Client: My target is a DUF4162 domain-containing protein from an unclassified Exiguobacterium, possibly just one domain of it. Where does my minibinder sit?

Target sequence: MLFLDEPTTGLDPVSRIEIWNEVRRLNEEFGTTIFLTTQYLEEADELADRIAIINHGKIVSEGTAEALKRLVGGETIAMTFHSNQEAAAAAALFGHAATGQHVAFELVDHTLMEVVRQLDERSLQPERLTVKQPSLDDVFLKVTGESYEGGVPDVD

Starting binder: SLSEPEELPFESREDAVEFGKENAKPNSIVVVINKDGSEVPAFDLGEGRLFVILDDKAFLFKEQ

Predicted complex (target, then binder):
């Protein structure tokens, strides 16, 4: 049985991944039960079978990472075009509205590849395209109404 | 989303931690995300039960 209190705090990204791999190895190869407290949502996402989220001295959510993420919803696509006119055309193609040069919507009725293909067929090339999957940050915001900043905020 | 946990009495934090260790299901990784950074021992007792030691008090959460 192993207790870890913020095991990767202050580590560079490479060293953090190495610690995560060792934790997984101890659990998977040796059956070690591990209890870990962290301020880093990514650490919970990488390691946990069960997650408890504490905010203001109360448990505000608990479950598997996958179950918690389902509370938020599906993937979203976000695009930036070279002009407002291109953004408006692209958004209208999928039944949405642009905000300036920006178009964002949840991928419900179309796959990413379907969206990309249709844009290309119409010579609408975004300057930037990202796909966001649900994260524990999104879960935290949904269950608390607060954005998660990671780490310890200012101590009074 | 919020269920009322049962508070379990213990003489000390150490006694509560020992109870958690003795009753925890094997081969699990439980992670507590605590924005304030303080250590919060938590134990999966199986059957949807989560045992959490917060501020020298012990709480038992049950699924549903």
């Amino acid at each position: 049985m192993l207790f870890l209190d913020e095991p990767t705090t202050g580590l560079d990204p490479v060293s953090r991944i190495e610690i995560w791999n060792e934790v997984r190895r101890l659990n998977e190869e040796f059956g070690t039960t591990i209890f870990l407290t962290t301020q880093y949502l990514e650490e919970a996402d990488e390691l946990a079978d069960r997650i408890a989220i504490i905010n203001h001295g109360k448990i505000v959510s608990e479950g598997t990472a996958e179950a918690l993420k389902r509370l938020v919803g599906g993937e979203t696509i976000a695009m930036t075009f070279h002009s407002n006119q291109e953004a408006a055309a692209a958004a209208a193609l999928f039944g949405h509205a642009a905000t300036g040069q920006h178009v964002a919507f949840e991928l419900v009725d179309h796959t990413l590849m379907e969206v990309v293909r249709q844009l290309d067929e119409r010579s609408l090339q975004p300057e930037r395209l990202t796909v966001k999957q649900p994260s524990l940050d999104d879960v935290f915001l949904k269950v608390t109404g607060e954005s998660y900043e990671g780490g310890v905020p200012d101590v009074d | 989303s919020l269920s009322e946990p049962e508070e379990l009495p213990f003489e000390s934090r150490e006694d509560a931690v020992e109870f958690g260790k003795e009753n925890a299901k094997p081969n699990s990784i439980v992670v507590v995300i605590n924005k304030d950074g303080s250590e919060v021992p938590a134990f999966d007792l199986g059957e949807g039960r989560l045992f959490v030691i917060l501020d020298d008090k012990a709480f038992l959460f049950k699924e549903q």

Consultant: Its second strand, around residues 29 to 34, lies between two target strands and hydrogen-bonds to both backbones, near target Ile34 to Thr38 on one side and Arg50 to Ile54 on the other. Its later strands reach target Phe3, Ile59 and Glu62. The structures and binding outcomes here are all computer predictions, with nothing measured.

Client: What about swapping S28D and F43I in the binder? Ser28 pairs with the backbone of target Ile34, and Phe43 rests on target Phe3.

Consultant: Expect a much weaker binder, with no reliable placement on the target. A charge beside the paired strands or the loss of an aromatic contact could be responsible.

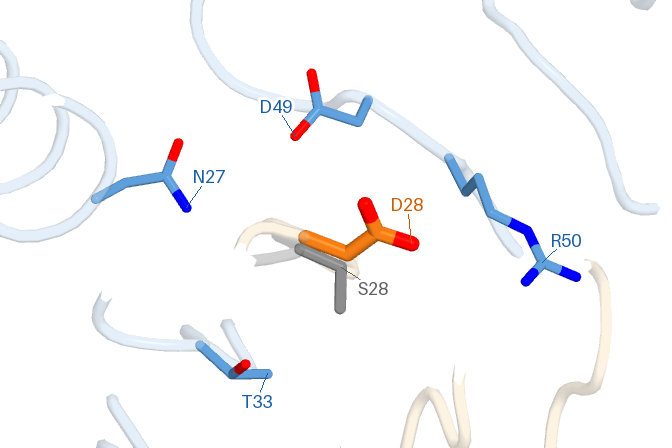
S28D near target Asn27, Thr33, Asp49 and Arg50, with the old side chain gray, the new one orange and target residues blue. Only one of the repeated predictions is pictured each time, with dashes for its possible hydrogen bonds; a bond that most other predictions lack is treated as absent in the text.

Client: And L50Y alone? Leu50 lies against target Glu62.

Consultant: That design is also expected to bind far more weakly, and its position is uncertain. The rigid tyrosine ring may not fit where leucine does.

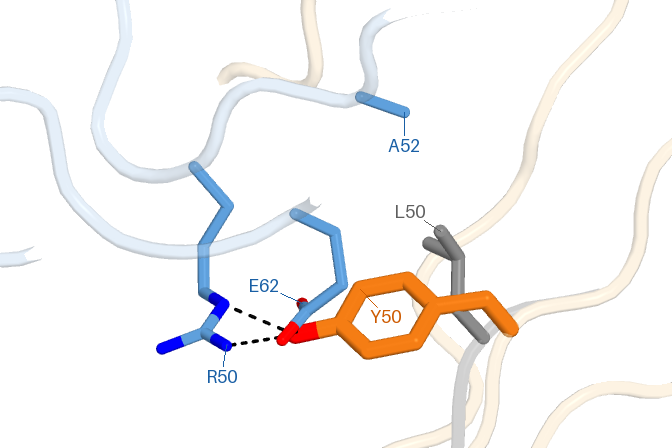
L50Y with target Arg50, Ala52 and Glu62.

Client: What does P41F do? Pro41, in the binder's third strand, has no consistent target contact.

Consultant: It gives a much stronger predicted binder, which becomes the working design. Phe41 meets target Phe3 and Phe35, probably covering a hydrophobic patch that proline leaves unused. Replacing proline may also regularize the strand. Elsewhere, binder Asp36 gains a hydrogen bond to the backbone of target His56, while Val40 loses touch with target Ile54.

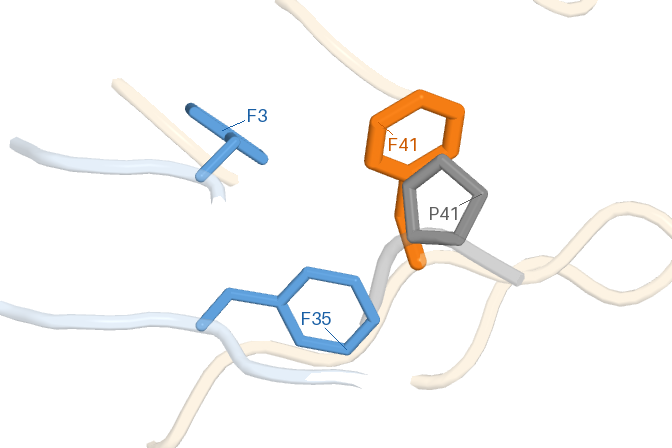
P41F with target Phe3 and Phe35.

Client: How about N34H with L54F? Binder Asn34 pairs with the backbone of target Thr38 and touches target Ile54. Binder Leu54 contacts target Ile54, Lys58 and Ile59.

Consultant: Binding is expected to be far weaker, and no dependable complex emerges. Both swaps put rings near target Ile54, so either could cause crowding.

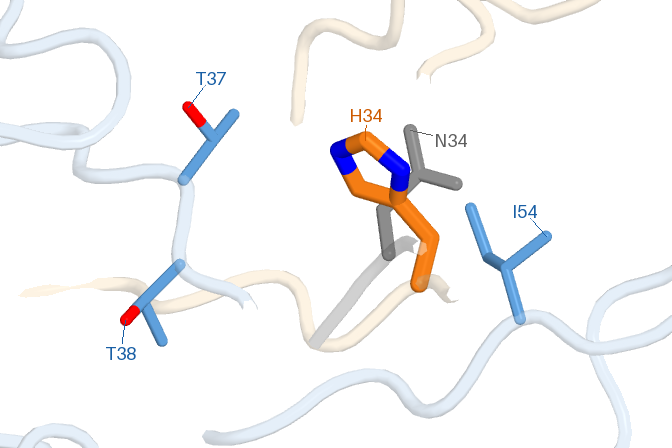
N34H with target Thr37, Thr38 and Ile54.

Client: And V52L, where the valine touches target Ile59?

Consultant: Predicted binding is essentially unchanged, so the working design keeps valine. Leucine touches the same Ile59, suggesting that a little more aliphatic bulk is tolerated but adds nothing.

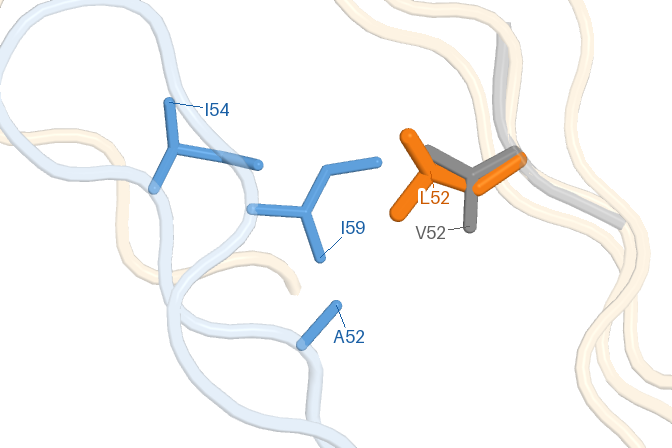
V52L with target Ala52, Ile54 and Ile59.

Client: Suppose we combine S1Q and L50P. Ser1 only grazes target Leu71, while Leu50 lies against target Arg50 and Glu62.

Consultant: The expected result is a much weaker binder without a settled position. Proline is the likelier cause, since it removes a backbone hydrogen-bond donor within a strand, but it isn't tested alone.

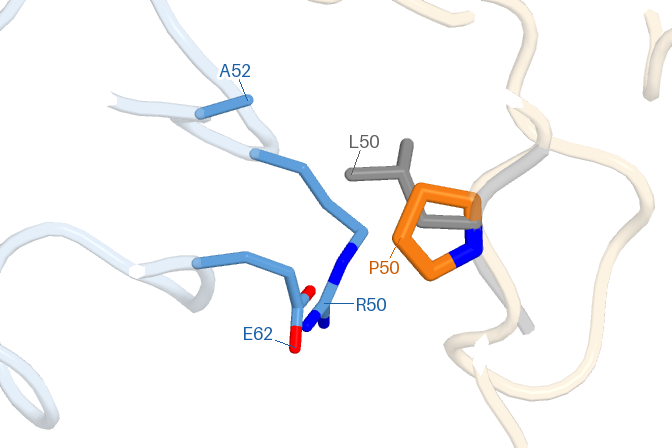
L50P with target Arg50, Ala52 and Glu62.

Client: What of P5Q with I29V? Pro5 makes no lasting contact. Ile29 touches target Asn27, Ile34, Leu47 and Ala48, and hydrogen-bonds through its backbone to target Asp49 and Arg50.

Consultant: This is expected to be a stronger binder, and both swaps enter the working design. Val29 keeps those bonds but no longer reaches Leu47, and Gln5 stays clear of the target. Binder Ser3 gains a hydrogen bond to target Glu62, perhaps because the nearby chain is freer without proline. Neither swap can be credited separately.

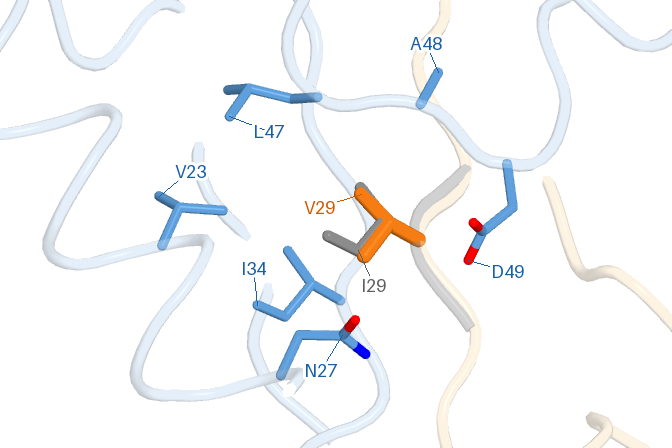
I29V with target Val23, Asn27, Ile34, Leu47, Ala48 and Asp49.

Client: And V29I together with F41I? Val29 sits against target Asn27, Ile34 and Ala48, and Phe41 against target Phe3 and Phe35.

Consultant: Neither stronger nor weaker binding is expected, so the working design stands. Ile29 regains target Leu47, and Ile41 touches both phenylalanines. Unless the effects cancel, position 41 seems to need hydrophobic bulk more than a ring.

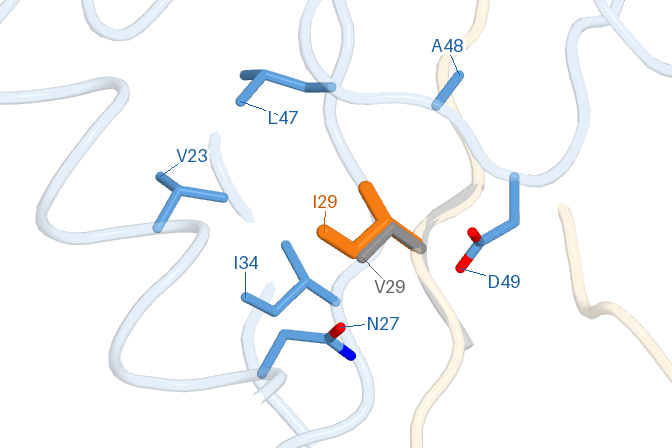
V29I with target Val23, Asn27, Ile34, Leu47, Ala48 and Asp49.

Client: What happens with V52R and L54Y? Both original residues touch target Ile59, and Leu54 also meets target Ile54 and Lys58.

Consultant: Predicted binding drops sharply, leaving no trustworthy pose. Arginine brings charge to a hydrophobic contact and tyrosine brings a large ring, and either might disrupt it.

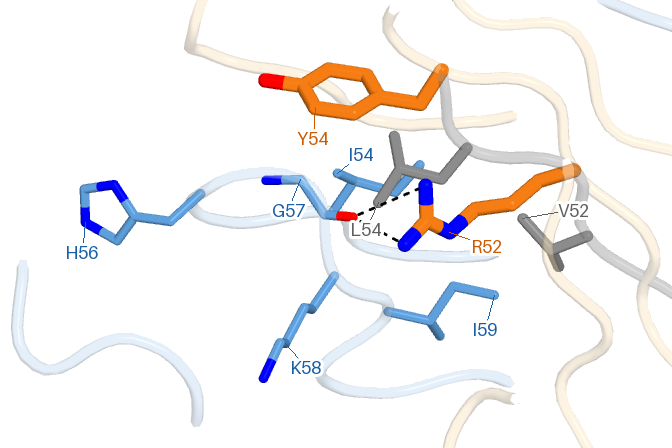
V52R and L54Y with target Ile54, His56, Gly57, Lys58 and Ile59.

Client: Consider V32L. Val32 pairs with the backbone of target Leu36 and Thr38, and its side chain meets target Phe35 and Ile54.

Consultant: A far weaker binder is expected. Leu32 keeps those contacts and adds target Thr37 and Ala52, while binder Leu54 loses target Ile54. The longer side chain may crowd its neighbours, and leucine favors strands less than valine does. Touching more residues need not mean fitting better.

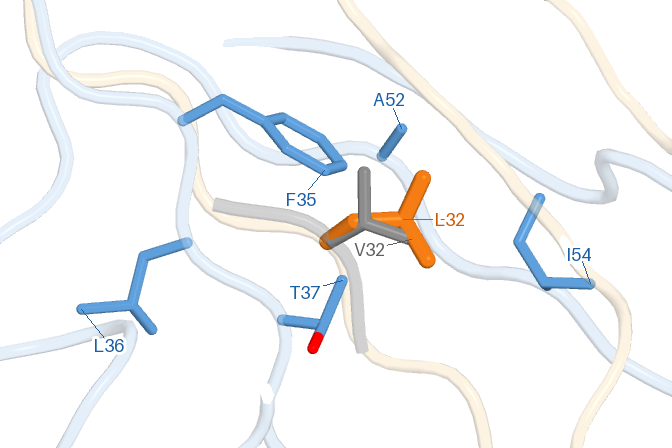
V32L with target Phe35, Leu36, Thr37, Ala52 and Ile54.

Client: How do K35L and V52S fare? Lys35 lies along target Gln39 and Tyr148, and Val52 against target Ile59.

Consultant: The design is expected to be a much weaker binder, and it cannot be placed reliably. Serine probably gives up hydrophobic packing, while leucine lacks lysine's reach and charge. Their shares can't be separated.

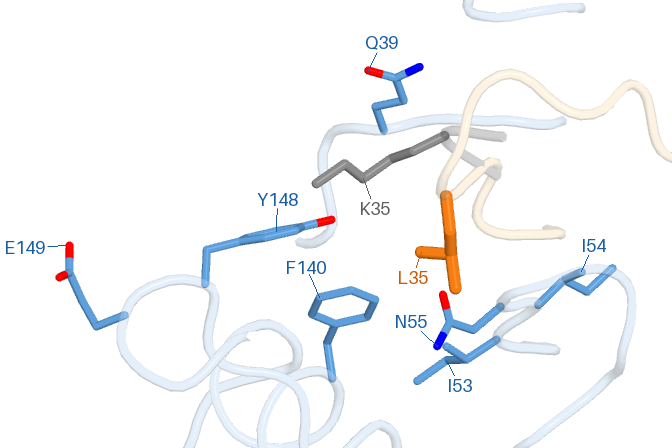
K35L with target Gln39, Ile53, Ile54, Asn55, Phe140, Tyr148 and Glu149.

Client: And V30F with F59D? Val30 pairs with the backbone of target Ile34 and Leu36 and touches target Phe35. Binder Phe59 touches target Ile59.

Consultant: Much weaker binding is predicted, with no clear docking position. A ring may overfill the space beside the paired strands, and aspartate is a poor partner for isoleucine.

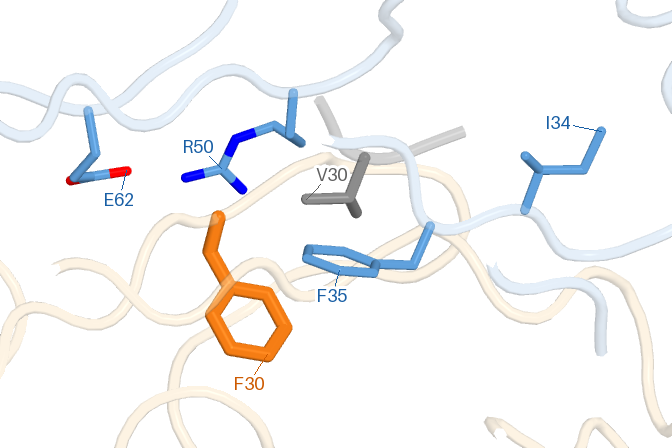
V30F laid onto the earlier design's pose, with target Ile34, Phe35, Arg50 and Glu62.

Client: What about N27A and N34D? Binder Asn27 touches target Gly31, and its backbone bonds to target Asn27 and Thr33. Binder Asn34 pairs with target Thr38 and touches target Ile54.

Consultant: Together they make an expected stronger binder, and the working design takes both. The two positions keep their contacts, and binder Val40 regains target Ile54. The hydrogen bonds use the binder's backbone, so neither asparagine side chain appears essential. The contacts do little to explain the gain or assign it to one swap.

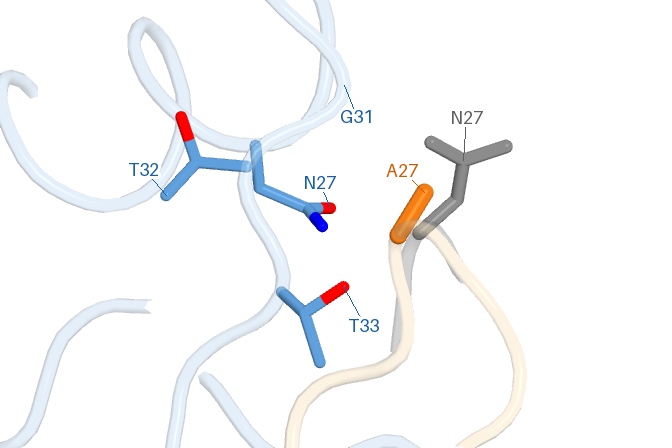
N27A with target Asn27, Gly31, Thr32 and Thr33.

Client: Take L2V with V30Y. Leu2 rests on target Ala67, Leu68 and Leu71, while Val30 pairs with the target strand and touches target Phe35.

Consultant: This should bind far more weakly, by prediction, and its pose is unresolved. As with phenylalanine, a ring at 30 may be too large, though shortening Leu2 could also cost its grip on the target helix.

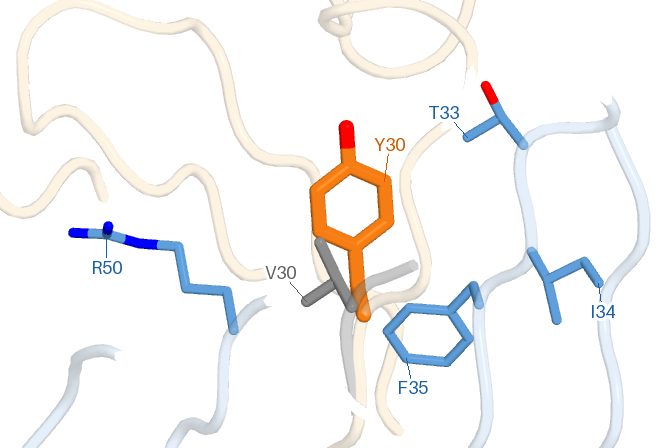
V30Y with target Thr33, Ile34, Phe35 and Arg50.

Client: And A27F by itself? Ala27 touches target Gly31 and bonds through its backbone to target Asn27 and Thr33.

Consultant: It is expected to be a much weaker binder. Phe27 keeps the other contacts but loses the bond to Thr33, and binder Leu2 slips off target Ala67. This loop accommodates alanine or asparagine, so a bulky ring probably pushes its backbone out of place.

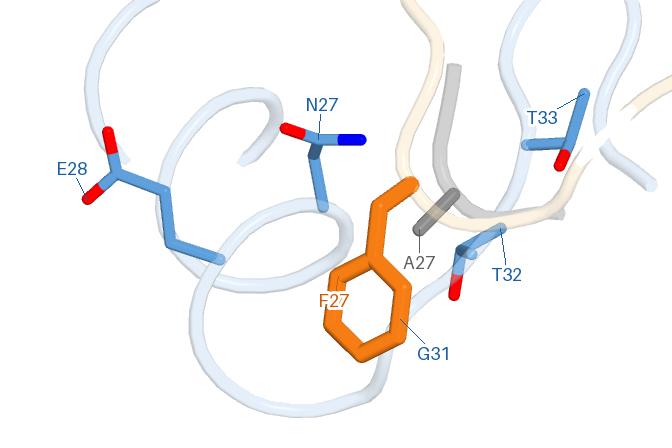
A27F with target Asn27, Glu28, Gly31, Thr32 and Thr33.

Client: What comes of D44Y and L54M? Asp44 lies against target Arg50, and Leu54 against target Lys58 and Ile59.

Consultant: Predicted binding is far weaker. The binder shifts, with Tyr44 still on Arg50 and Met54 touching target Ile54, Gly57 and Lys58 but missing Ile59. Binder Ile33 also loses target Tyr148. Removing a negative charge beside arginine could matter, as could losing leucine's branched shape.

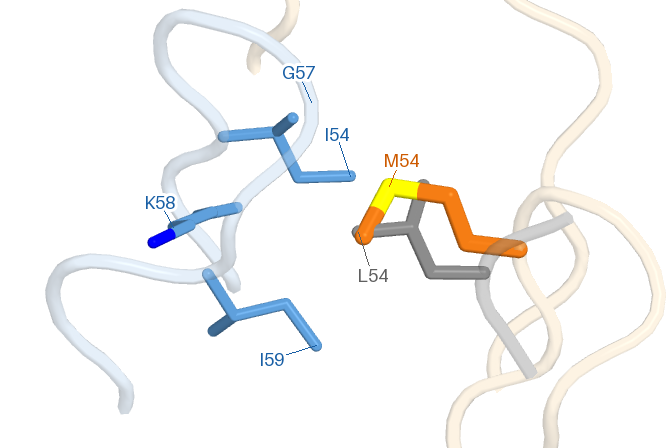
L54M with target Ile54, Gly57, Lys58 and Ile59.

Client: How about V31M plus F61Y? Val31 touches target Leu36, Ala44 and Ala48 and pairs with target Arg50 and Ala52. Phe61 meets target Ile59 and Glu62.

Consultant: A much weaker binder is the expectation. Tyr61 keeps the same partners, while Met31 additionally reaches target Thr38, Glu43 and Leu47. Binder Ile33, Lys35 and Phe59 each lose a contact. Methionine may overfill its pocket, although the tyrosine hydroxyl cannot be ruled out.

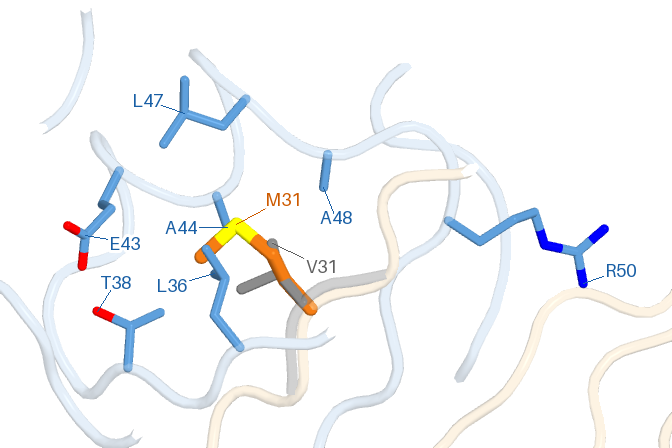
V31M with target Leu36, Thr38, Glu43, Ala44, Leu47, Ala48 and Arg50.

Client: And F41H with L54T? Phe41 covers target Phe3 and Phe35, and Leu54 touches target Lys58 and Ile59.

Consultant: Binding is expected to weaken greatly. His41 retains only Phe3, and Thr54 trades its packing for a hydrogen bond to the backbone of target Gly57. Binder Ile33 and Lys35 move from target Tyr148 to Phe140. Both swaps make hydrophobic contacts more polar, and the new bond apparently doesn't compensate.

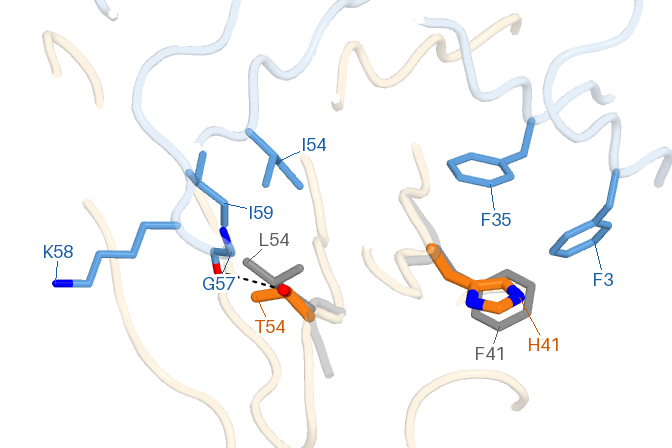
F41H and L54T with target Phe3, Phe35, Ile54, Gly57, Lys58 and Ile59.

Client: Which design comes out best overall?

Consultant: The working design carrying P5Q, N27A, I29V, N34D and P41F. It is expected to be a much stronger binder than the start, with a confidently modelled interface.

Final binder: SLSEQEELPFESREDAVEFGKENAKPASVVVVIDKDGSEVFAFDLGEGRLFVILDDKAFLFKEQ

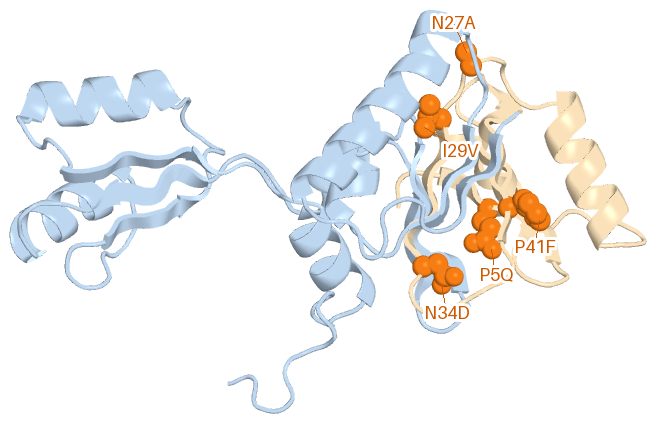
The whole final complex, with the target pale blue, the binder pale orange and side chains that differ from the start as orange spheres.

Client: So what does this target want from a binder?

Consultant: The predictions favor a strand, binder residues 28 to 34, that pairs with target backbone on both sides. They favor compact, beta-branched side chains there: valine or isoleucine at 29, valine at 30 to 32, and the untested Ile33 against target Leu41, Ile51 and Ile53. Position 41 does best with a hydrophobic side chain covering target Phe3 and Phe35, and position 27 with a small one, with Asp34 accepted at the strand's far end. Around target Ile59, they favor valine or leucine at 52, leucine at 54 and phenylalanine at 59, with Leu50 beside target Glu62.

The clearest things to avoid, from single swaps, are phenylalanine at 27, leucine at 32 and tyrosine at 50. Paired swaps also argue, less certainly, against extra bulk at 30 and 31, proline at 50, and polar or charged side chains on the hydrophobic patches.